Researcher: A lysine sits on a loop of the target, between two aromatic-rich stretches, facing both chains of an antibody Fv. The target is a ubiquitin Mut7-C domain-containing protein from a Clostridiales bacterium, possibly just one domain of it.

Target sequence: MIKIKLQVHGHLYWYAGKKYVLEVETEPQDMETILEQAGIPTGEVSFVAIDNKKLGLEHIPNDGDVIDVYPVVGGG

Starting heavy and light chains: VH: EVQLEQSGAELMKPGASVKISCKATGYSFTRAPYEWIKQRPGHSLEWIGEIDLIEGALYYNEKVKGKVTFTADASSNTAYMQLSSLTSEDSAVYYCARWDDDDEYWGQGTTLTVSS VL: DIELTQSPATLSVTPGDSVSLSCRASQSVHSYVHWYQQKSHESPRLLIKYASTLNSGIPSRFSGSGSGTDFTLSINSVETEDFGVYFCQQRYRKTITFGGGTKLDIK

Folding the sequences together gives this model.
């Protein structure tokens, strides 16, 4: 199990309980799976970032990571 | 500690407009939108919508389209909700709330009475 | 909109009884359900967040469970201060909805 923080941007807070920070405890797995399991539809996600480095959804985070989650533009 | 202070009770006539304020004090960092909730006597809570001072997003429940207008003054950390064309159906207690990352804050409520 | 159906509408109990209140969502909301207590003439008070997490300052006799569509608030050994109305709320997707409430009355 790892503990991470998701910092959601734009409208994505709708899928995080109307908050911009969501704490997640999960098995080590890719961001696509983590986001879907948390109820954040990956079709509305453009990319993630850690320490301002843009990453794809195939990335597997480490324990303690703080991950920015950015939406697609114009998705409605 | 963040506190939400709402404006006082209002007694209004049908057809009028009213503006309810919600001021945040007690300075914690807040990215949280201001949420507005209606409760008619003996009824459940109804979400009206939200205004986000940082991201600039406004979102209204479709059931209140045309009835409600949100505004805000970021310099005073105050949100406003205006209700127009008042009817007896608008008589309710109105709450503002902010659901911060760490905590949840609710105003004390503002009672609106619309009577002929 | 996601509809929340609470049952029972009213529950009459004696202090010391243990009770469970039900909230059912019309579609999955994952764990994005919160529980509130409201006493007469007061703002709602958050009890449980994210289906099962006890809010700070809330007595441990309150607990929550469930995910997806079926959620339960449990009160172990009801105290006289617990009488009031209990609402569930969902915060999944764009809109927020509340259940119709369960009134907890003294028997």
């Amino acid at each position: 199990m790892i503990k991470i923080k998701l910092q959601v941007h734009g409208h994505l807070y709708w899928y995080a309980g109307k908050k911009y920070v969501l704490e997640v405890e999960t098995e080590p797995q890719d961001m696509e799976t983590i986001l879907e399991q948390a109820g954040i539809p990956t079709g509305e996600v453009s990319f993630v970032a850690i320490d301002n480095k843009k990453l794809g959804l195939e990335h597997i985070p480490n324990d303690g990571d703080v991950i920015d989650v950015y939406p697609v533009v114009g998705g409605g | 500690e963040v506190q939400l202070e709402q404006s006082g009770a209002e007694l209004m006539k049908p057809g009028a407009s009213v503006k309810i304020s919600c001021k945040a004090t007690g300075y914690s960092f807040t990215r949280a939108p201001y949420e507005w909730i209606k409760q008619r006597p003996g009824h459940s809570l109804e979400w009206i919508g939200e205004i986000d001072l940082i991201e600039g997003a406004l979102y209204y429940n479709e059931k209140v389209k045309g009835k409600v207008t949100f505004t805000a003054d970021a310099s005073s950390n105050t949100a406003y909700m205006q209700l127009s064309s008042l009817t007896s159906e608008d008589s309710a207690v109105y709450y503002c709330a902010r659901w911060d990352d760490d905590d949840e804050y609710w105003g004390q409520g503002t009672t609106l009475t619309v009577s002929s | 909109d996601i509809e929340l159906t609470q049952s029972p509408a009213t529950l009459s109990v004696t202090p010391g009884d243990s009770v469970s209140l039900s909230c059912r969502a019309s579609q999955s909301v994952h764990s994005y359900v919160h529980w509130y207590q409201q006493k007469s003439h007061e703002s709602p008070r958050l009890l449980i967040k994210y289906a099962s997490t006890l809010n700070s300052g809330i007595p441990s006799r309150f607990s929550g469970s469930g995910s997806g569509t079926d959620f339960t608030l449990s009160i172990n050994s009801v105290e006289t201060e617990d009488f009031g109305v209990y609402f569930c709320q969902q915060r999944y997707r764009k809109t927020i909805t509340f259940g119709g409430g369960t009134k907890l009355d003294i028997k």

Modeller: That is target Lys18, with numbering sequential along each chain rather than by an antibody scheme. All structures and binding effects here are computed, and none is measured in a laboratory. Each variant is compared with the reference, the best design so far.

Researcher: Take light Y32P. In CDR-L1, Tyr32 hydrogen-bonds to the backbone of target Tyr15 and Ala38 and packs against both, plus Ala16, Gly17 and Leu22.

Modeller: This substitution is expected to reduce affinity sharply, and no reliable binding geometry emerges. Proline has neither the reach nor the hydroxyl for those contacts, and may also distort the loop.

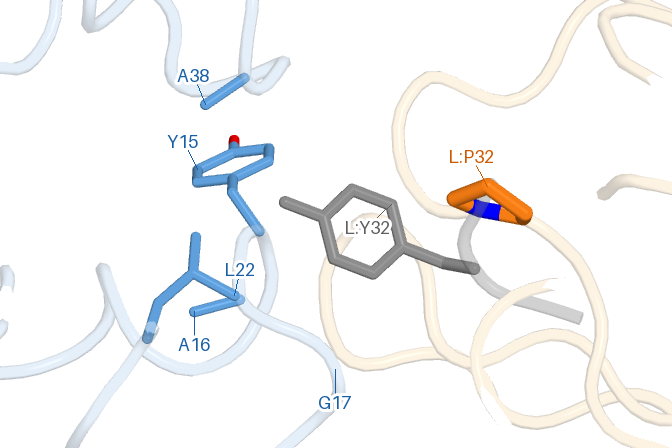
Light Y32P is overlaid on the earlier pose by target Tyr15, Leu22 and Ala38, with the old side chain gray, the new one orange and target residues blue. In every panel, a dashed line is a polar contact in that particular model; a bond that most other predictions lack is treated as absent in the text.

Researcher: What about heavy D101E? Asp101, in CDR-H3, bonds to the backbone of target Tyr20 and rests against Val21.

Modeller: Predicted affinity is essentially unchanged. Glu101 stays against Val21, and its own backbone bonds to target Lys19. The Tyr20 bond goes, as do the contacts of heavy Pro33 with target Tyr13 and light Tyr50 with target Ala16. The longer acid seems tolerated, but Asp101 stays.

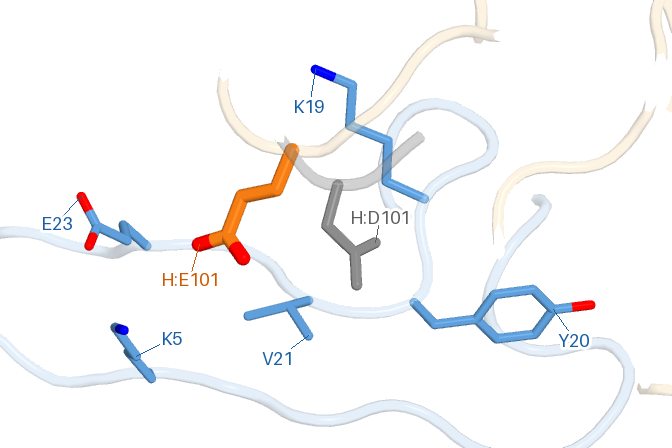
Heavy D101E is shown with target Lys19, Tyr20 and Val21.

Researcher: And light K94R? This CDR-L3 lysine lies against target Trp14, and its backbone bonds to target Lys18.

Modeller: It is expected to leave affinity about the same. Arginine keeps both contacts, plausibly because either long side chain can lie along the indole. Heavy Pro33 loses target Tyr13 and heavy Asp52 loses target Tyr20. Lys94 is retained.

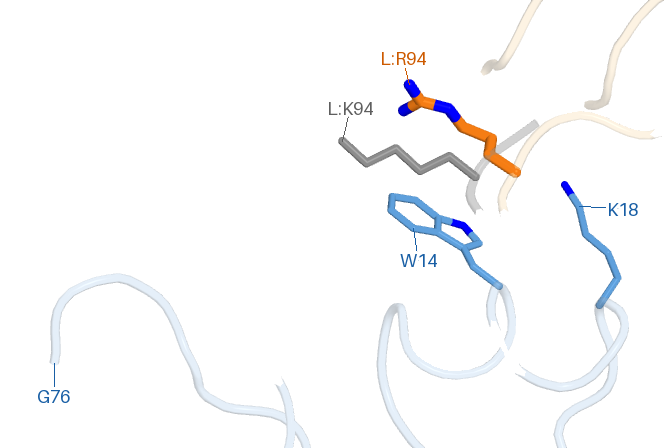
Light K94R appears beside target Trp14 and Lys18.

Researcher: Consider heavy D52E with light Y50A. Asp52, in CDR-H2, bonds to target Tyr20. Tyr50, in CDR-L2, bonds to the backbone of target Ala16 and touches Leu22.

Modeller: Together they are predicted to destabilize the complex, leaving its arrangement uncertain. Alanine cannot replace the ring or hydroxyl, and glutamate may overshoot its partner, but their effects cannot be separated.

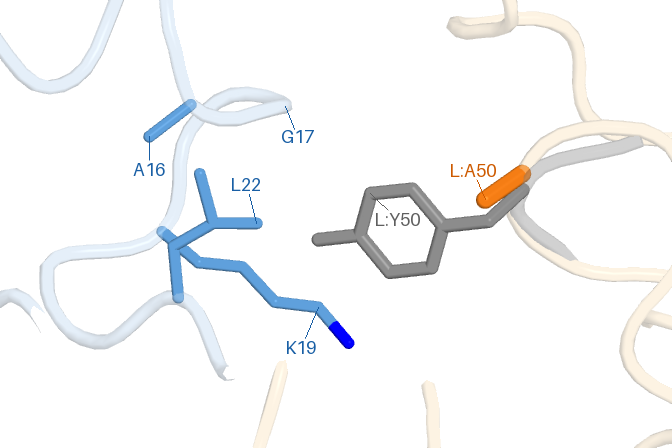
Light Y50A is overlaid on the earlier pose near target Ala16 and Leu22.

Researcher: How does light H30Y fare? His30, in CDR-L1, rests on target Gly39.

Modeller: It is expected to enhance affinity and becomes the reference. Tyr30 also rests on Gly39, while heavy Asp52 loses its bond to target Tyr20, so the contacts do not explain the gain. A less polar ring may suit the exposed backbone there.

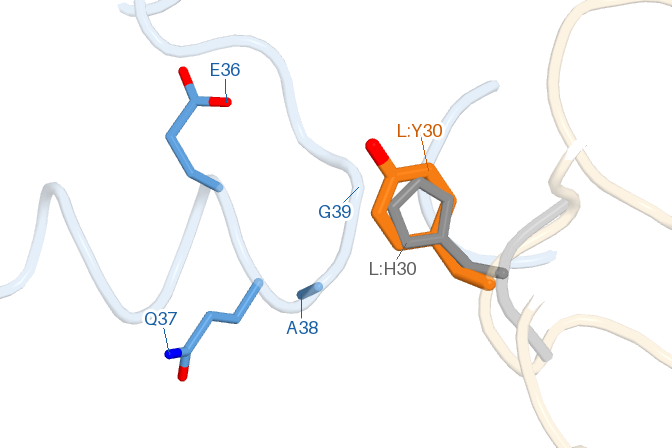
Light H30Y is shown by target Gln37, Ala38 and Gly39.

Researcher: Now heavy E50R with light Y32L. Glu50, in CDR-H2, bonds to target Tyr13 and forms a salt bridge with Lys18. Tyr32 still bridges the target backbone at Tyr15 and Ala38.

Modeller: A large destabilization is predicted, with no dependable pose. Arginine would put positive charge beside target Lys18, and leucine cannot make side-chain hydrogen bonds. Either could be responsible.

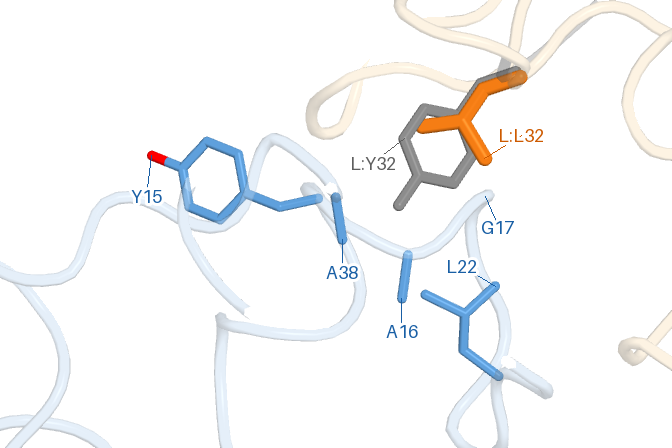
Light Y32L is overlaid on the earlier pose among target Tyr15, Leu22 and Ala38.

Researcher: What of heavy D101V with light I96F? Asp101 touches target Val21, and Ile96, in CDR-L3, touches target Lys18.

Modeller: The pair is expected to reduce affinity. The antibody docks differently, with heavy Val101 on target Tyr15 and light Phe96 on target Glu44. Crowding near Lys18 or the loss of an acid might unsettle the original fit.

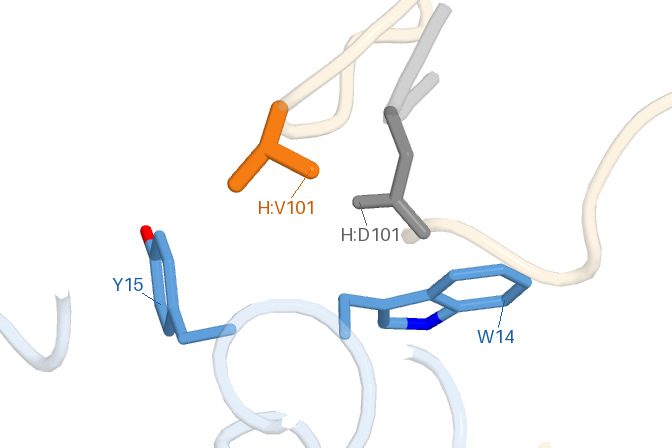
Heavy D101V is shown near target Trp14 and Tyr15, with the old binder overlaid on the new pose.

Researcher: Heavy Trp99, in CDR-H3, only grazes target Lys18 and Lys19 in this reference. What does W99Y do?

Modeller: No appreciable change in stability is predicted. Tyr99 packs against Lys19, heavy Glu50 settles against target Tyr13, and the heavy Asp101 backbone bonds to Lys19. Light Arg91 is no longer close to that lysine's like charge. Either aromatic seems adequate, and Trp99 stays.

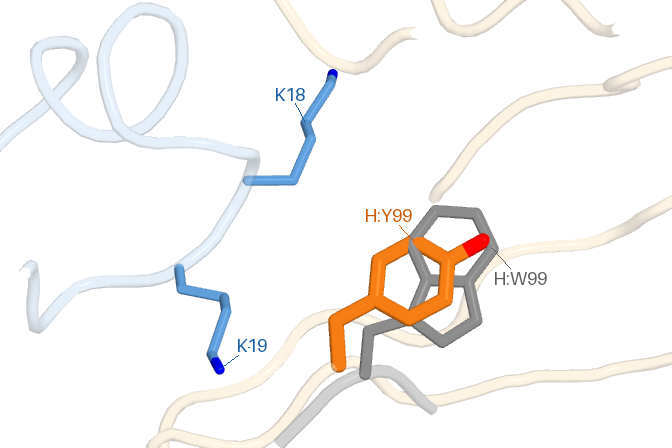
Heavy W99Y appears with target Lys18 and Lys19.

Researcher: Then light R91Y? Arg91, in CDR-L3, lies against target Gly17 and Lys18, with its positive charge near Lys19.

Modeller: Expected affinity is reduced. Tyr91 keeps only Gly17. Heavy Asp52 and Glu55 gain contact with target Tyr20, but heavy Asp101 leaves target Val21, and light Tyr50 and Lys94 lose their bonds to target Ala16 and Lys18. Arginine's flexible fit probably outweighs the repulsion.

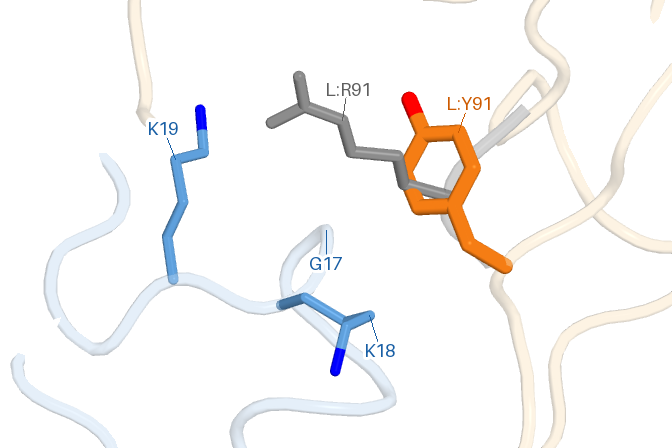
Light R91Y is shown against target Gly17, Lys18 and Lys19.

Researcher: And heavy D100H? In this reference, the backbone of Asp100, in CDR-H3, bonds to target Lys19.

Modeller: The complex is predicted to be strongly destabilized, with no convincing placement. A backbone bond alone does not explain that. The aspartate may shape the loop or offset nearby positive charge.

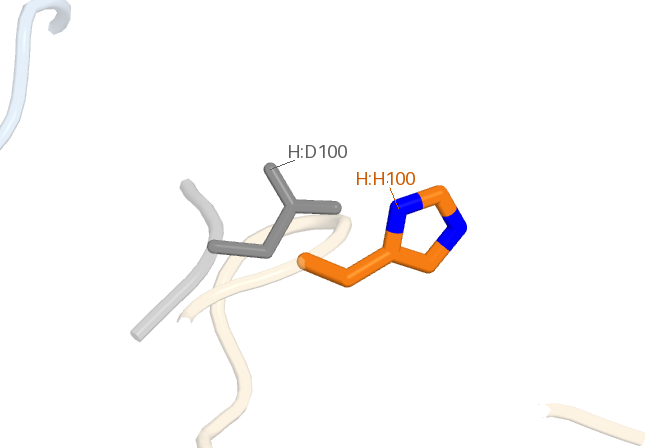
Heavy D100H is overlaid on the earlier pose, with no target residue close enough to draw.

Researcher: Suppose light Y32F and Y50N come together. Tyr32 bonds to the target backbone at Tyr15 and Ala38, Tyr50 does so at Ala16, and both touch Leu22.

Modeller: That is expected to reduce affinity greatly, and the docking becomes unreliable. Phenylalanine keeps the ring without its hydroxyl, while asparagine is polar but short. Lost backbone bonds are a likely cause, though neither substitution is isolated.

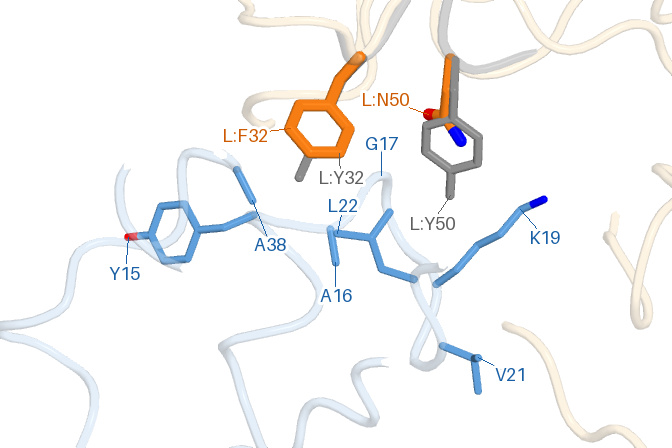
Light Y32F and Y50N are overlaid on the earlier pose near target Tyr15, Ala16, Leu22 and Ala38.

Researcher: What about heavy D100A, at the aspartate whose backbone bonds to target Lys19?

Modeller: It is predicted to destabilize the complex severely, again without a trustworthy pose. Small alanine fares like bulky histidine, which suggests that the aspartate's charge or loop-shaping role matters more than crowding.

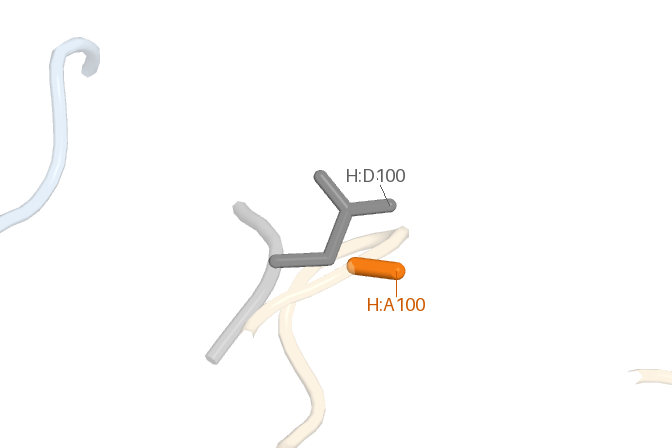
Heavy D100A is overlaid on the earlier pose, with no target residue within drawing range.

Researcher: Take light Y30L with light I96L. Tyr30 rests on target Gly39, and Ile96 on target Lys18.

Modeller: This pair is predicted to stabilize the complex and becomes the reference. Leu30 just brushes target Gln37, Ala38 and Gly39. Leu96 stays on Lys18, heavy Trp99 now packs there too, and heavy Glu50 packs against target Tyr13. However, light Tyr32 and Tyr92 lose packing on target Tyr15, Tyr92 loses its Gly39 bond, and light Lys49 nears the like charge of target Lys19. A snugger fit around Lys18 may explain the gain, but neither leucine can be credited alone.

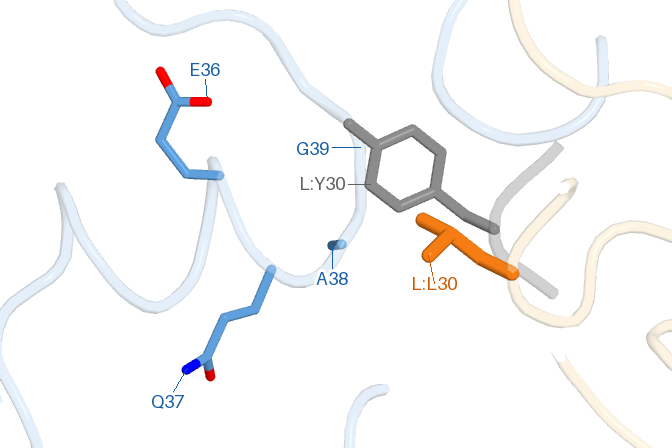
Light Y30L is shown beside target Gln37, Ala38 and Gly39.

Researcher: How about light Y32S? Tyr32 retains its bonds to the backbone of target Tyr15 and Ala38, and packs against Ala16, Gly17 and Leu22.

Modeller: A steep reduction in affinity is expected, with no well-defined pose. Serine has a hydroxyl, but is probably too short to reach those partners or fill the space.

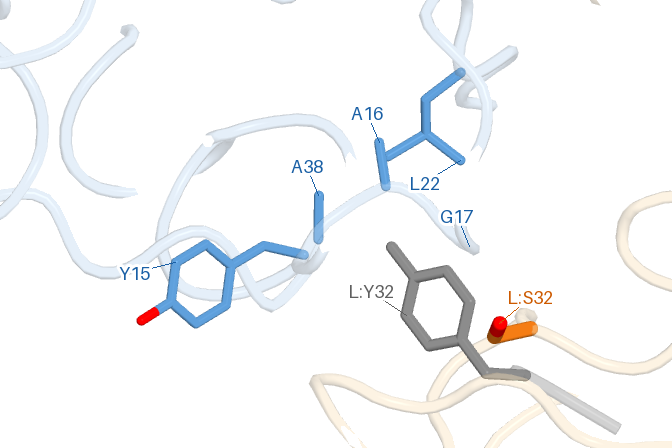
Light Y32S is overlaid on the earlier pose among target Tyr15, Leu22 and Ala38.

Researcher: Heavy Asp52 has no consistent target contact in this reference. What does D52N do?

Modeller: It is expected to enhance affinity and is carried forward. Asn52 bonds to target Tyr13 and Tyr20 and packs against Tyr13, although light Lys94 loses its backbone bond to target Lys18. A neutral amide can both donate and accept hydrogen bonds and is easier to bury than a carboxylate, which likely suits these tyrosines.

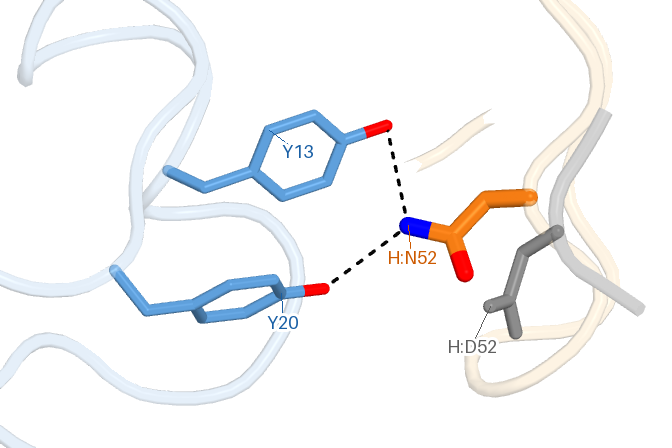
Heavy D52N appears with target Tyr13 and Tyr20.

Researcher: And heavy E50I with light Y32L? Glu50 engages target Tyr13 and Lys18, and Tyr32 holds the target backbone at Tyr15 and Ala38.

Modeller: Marked destabilization is predicted, and no credible pose remains. Hydrophobic side chains can supply neither the salt bridge nor the hydrogen bonds. Both variants at heavy 50 include Y32L, so the glutamate's own contribution is unresolved.

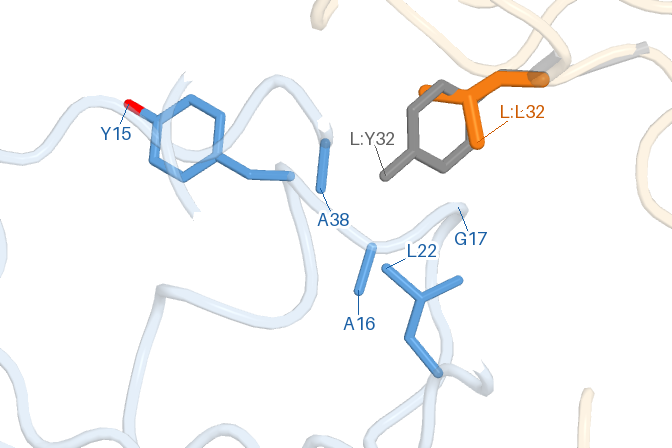
Light Y32L is overlaid on the earlier pose by target Tyr15, Gly17 and Ala38.

Researcher: What happens with heavy E55D? Glu55, in CDR-H2, touches target Gly10.

Modeller: Affinity is expected to hold about level. The shorter Asp55 makes no lasting contact, suggesting that the one with Gly10 contributes little. Glu55 stays.

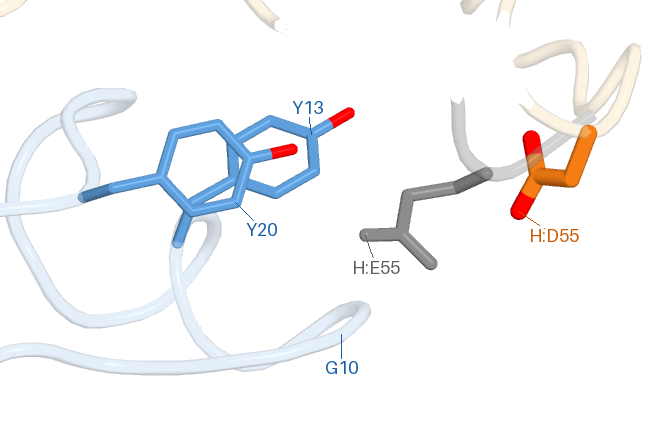
Heavy E55D is shown near target Gly10, Tyr13 and Tyr20.

Researcher: Consider light Y32K. Tyr32 bonds to the backbone of target Tyr15 and Ala38 and packs against Ala16, Gly17, Leu22 and Ala38.

Modeller: It is expected to reduce affinity, though less than proline or serine. Lys32 keeps the backbone bonds but loses the packing. Light Lys94 regains its bond to target Lys18 but leaves Tyr15, while light Arg91 loses packing on target Lys18 and heavy Asp101 on target Tyr20. A long donor apparently does part of the job, and the ring the rest.

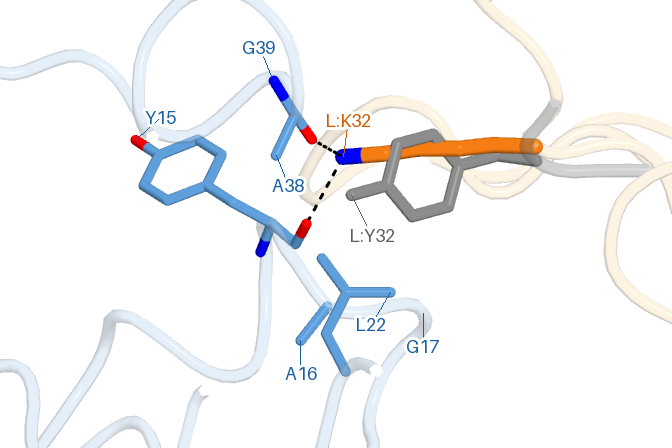
Light Y32K appears among target Tyr15, Leu22 and Ala38.

Researcher: Which design is best overall?

Modeller: The one carrying heavy D52N, light H30L by way of tyrosine, and light I96L. It is expected to enhance affinity greatly over the start, and its interface is modelled with confidence.

Final sequences: VH: EVQLEQSGAELMKPGASVKISCKATGYSFTRAPYEWIKQRPGHSLEWIGEINLIEGALYYNEKVKGKVTFTADASSNTAYMQLSSLTSEDSAVYYCARWDDDDEYWGQGTTLTVSS VL: DIELTQSPATLSVTPGDSVSLSCRASQSVLSYVHWYQQKSHESPRLLIKYASTLNSGIPSRFSGSGSGTDFTLSINSVETEDFGVYFCQQRYRKTLTFGGGTKLDIK

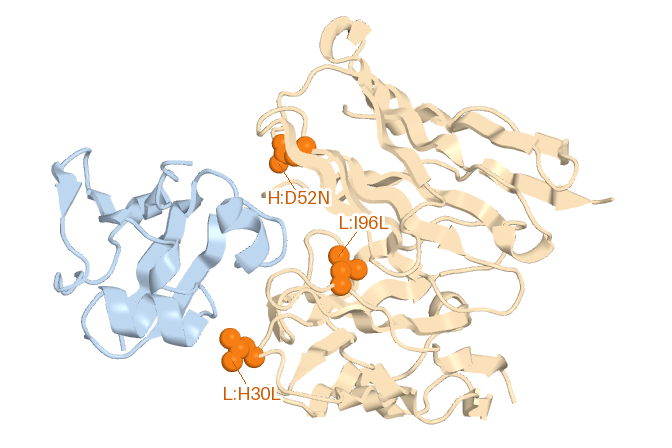
The final complex has the target in pale blue, the binder in pale orange and the side chains that differ from the start as orange spheres.

Researcher: So what does this target want from a binder?

Modeller: The predictions favor tyrosine at light 32, long enough to reach the target backbone at Tyr15 and Ala38, with a ring to pack against Ala16, Gly17 and Leu22. They favor aspartate at heavy 100, for reasons the contacts leave open, and a neutral amide at heavy 52 for target Tyr13 and Tyr20.

Around target Lys18, the preferred design offers a salt bridge from heavy Glu50 and packing from heavy Trp99, light Arg91 and light Leu96. Light Tyr50 bonds to the backbone of target Ala16, and light Leu30 rests on target Ala38. The evidence for Glu50, Tyr50 and the leucines comes only from paired substitutions.

Conservative swaps look neutral at heavy 55, 99 and 101 and at light 94. The predictions argue against replacing light Tyr32 or heavy Asp100, against trading light Arg91 for tyrosine despite its unfavorable charge, and, more tentatively, against removing the acid that faces target Lys18.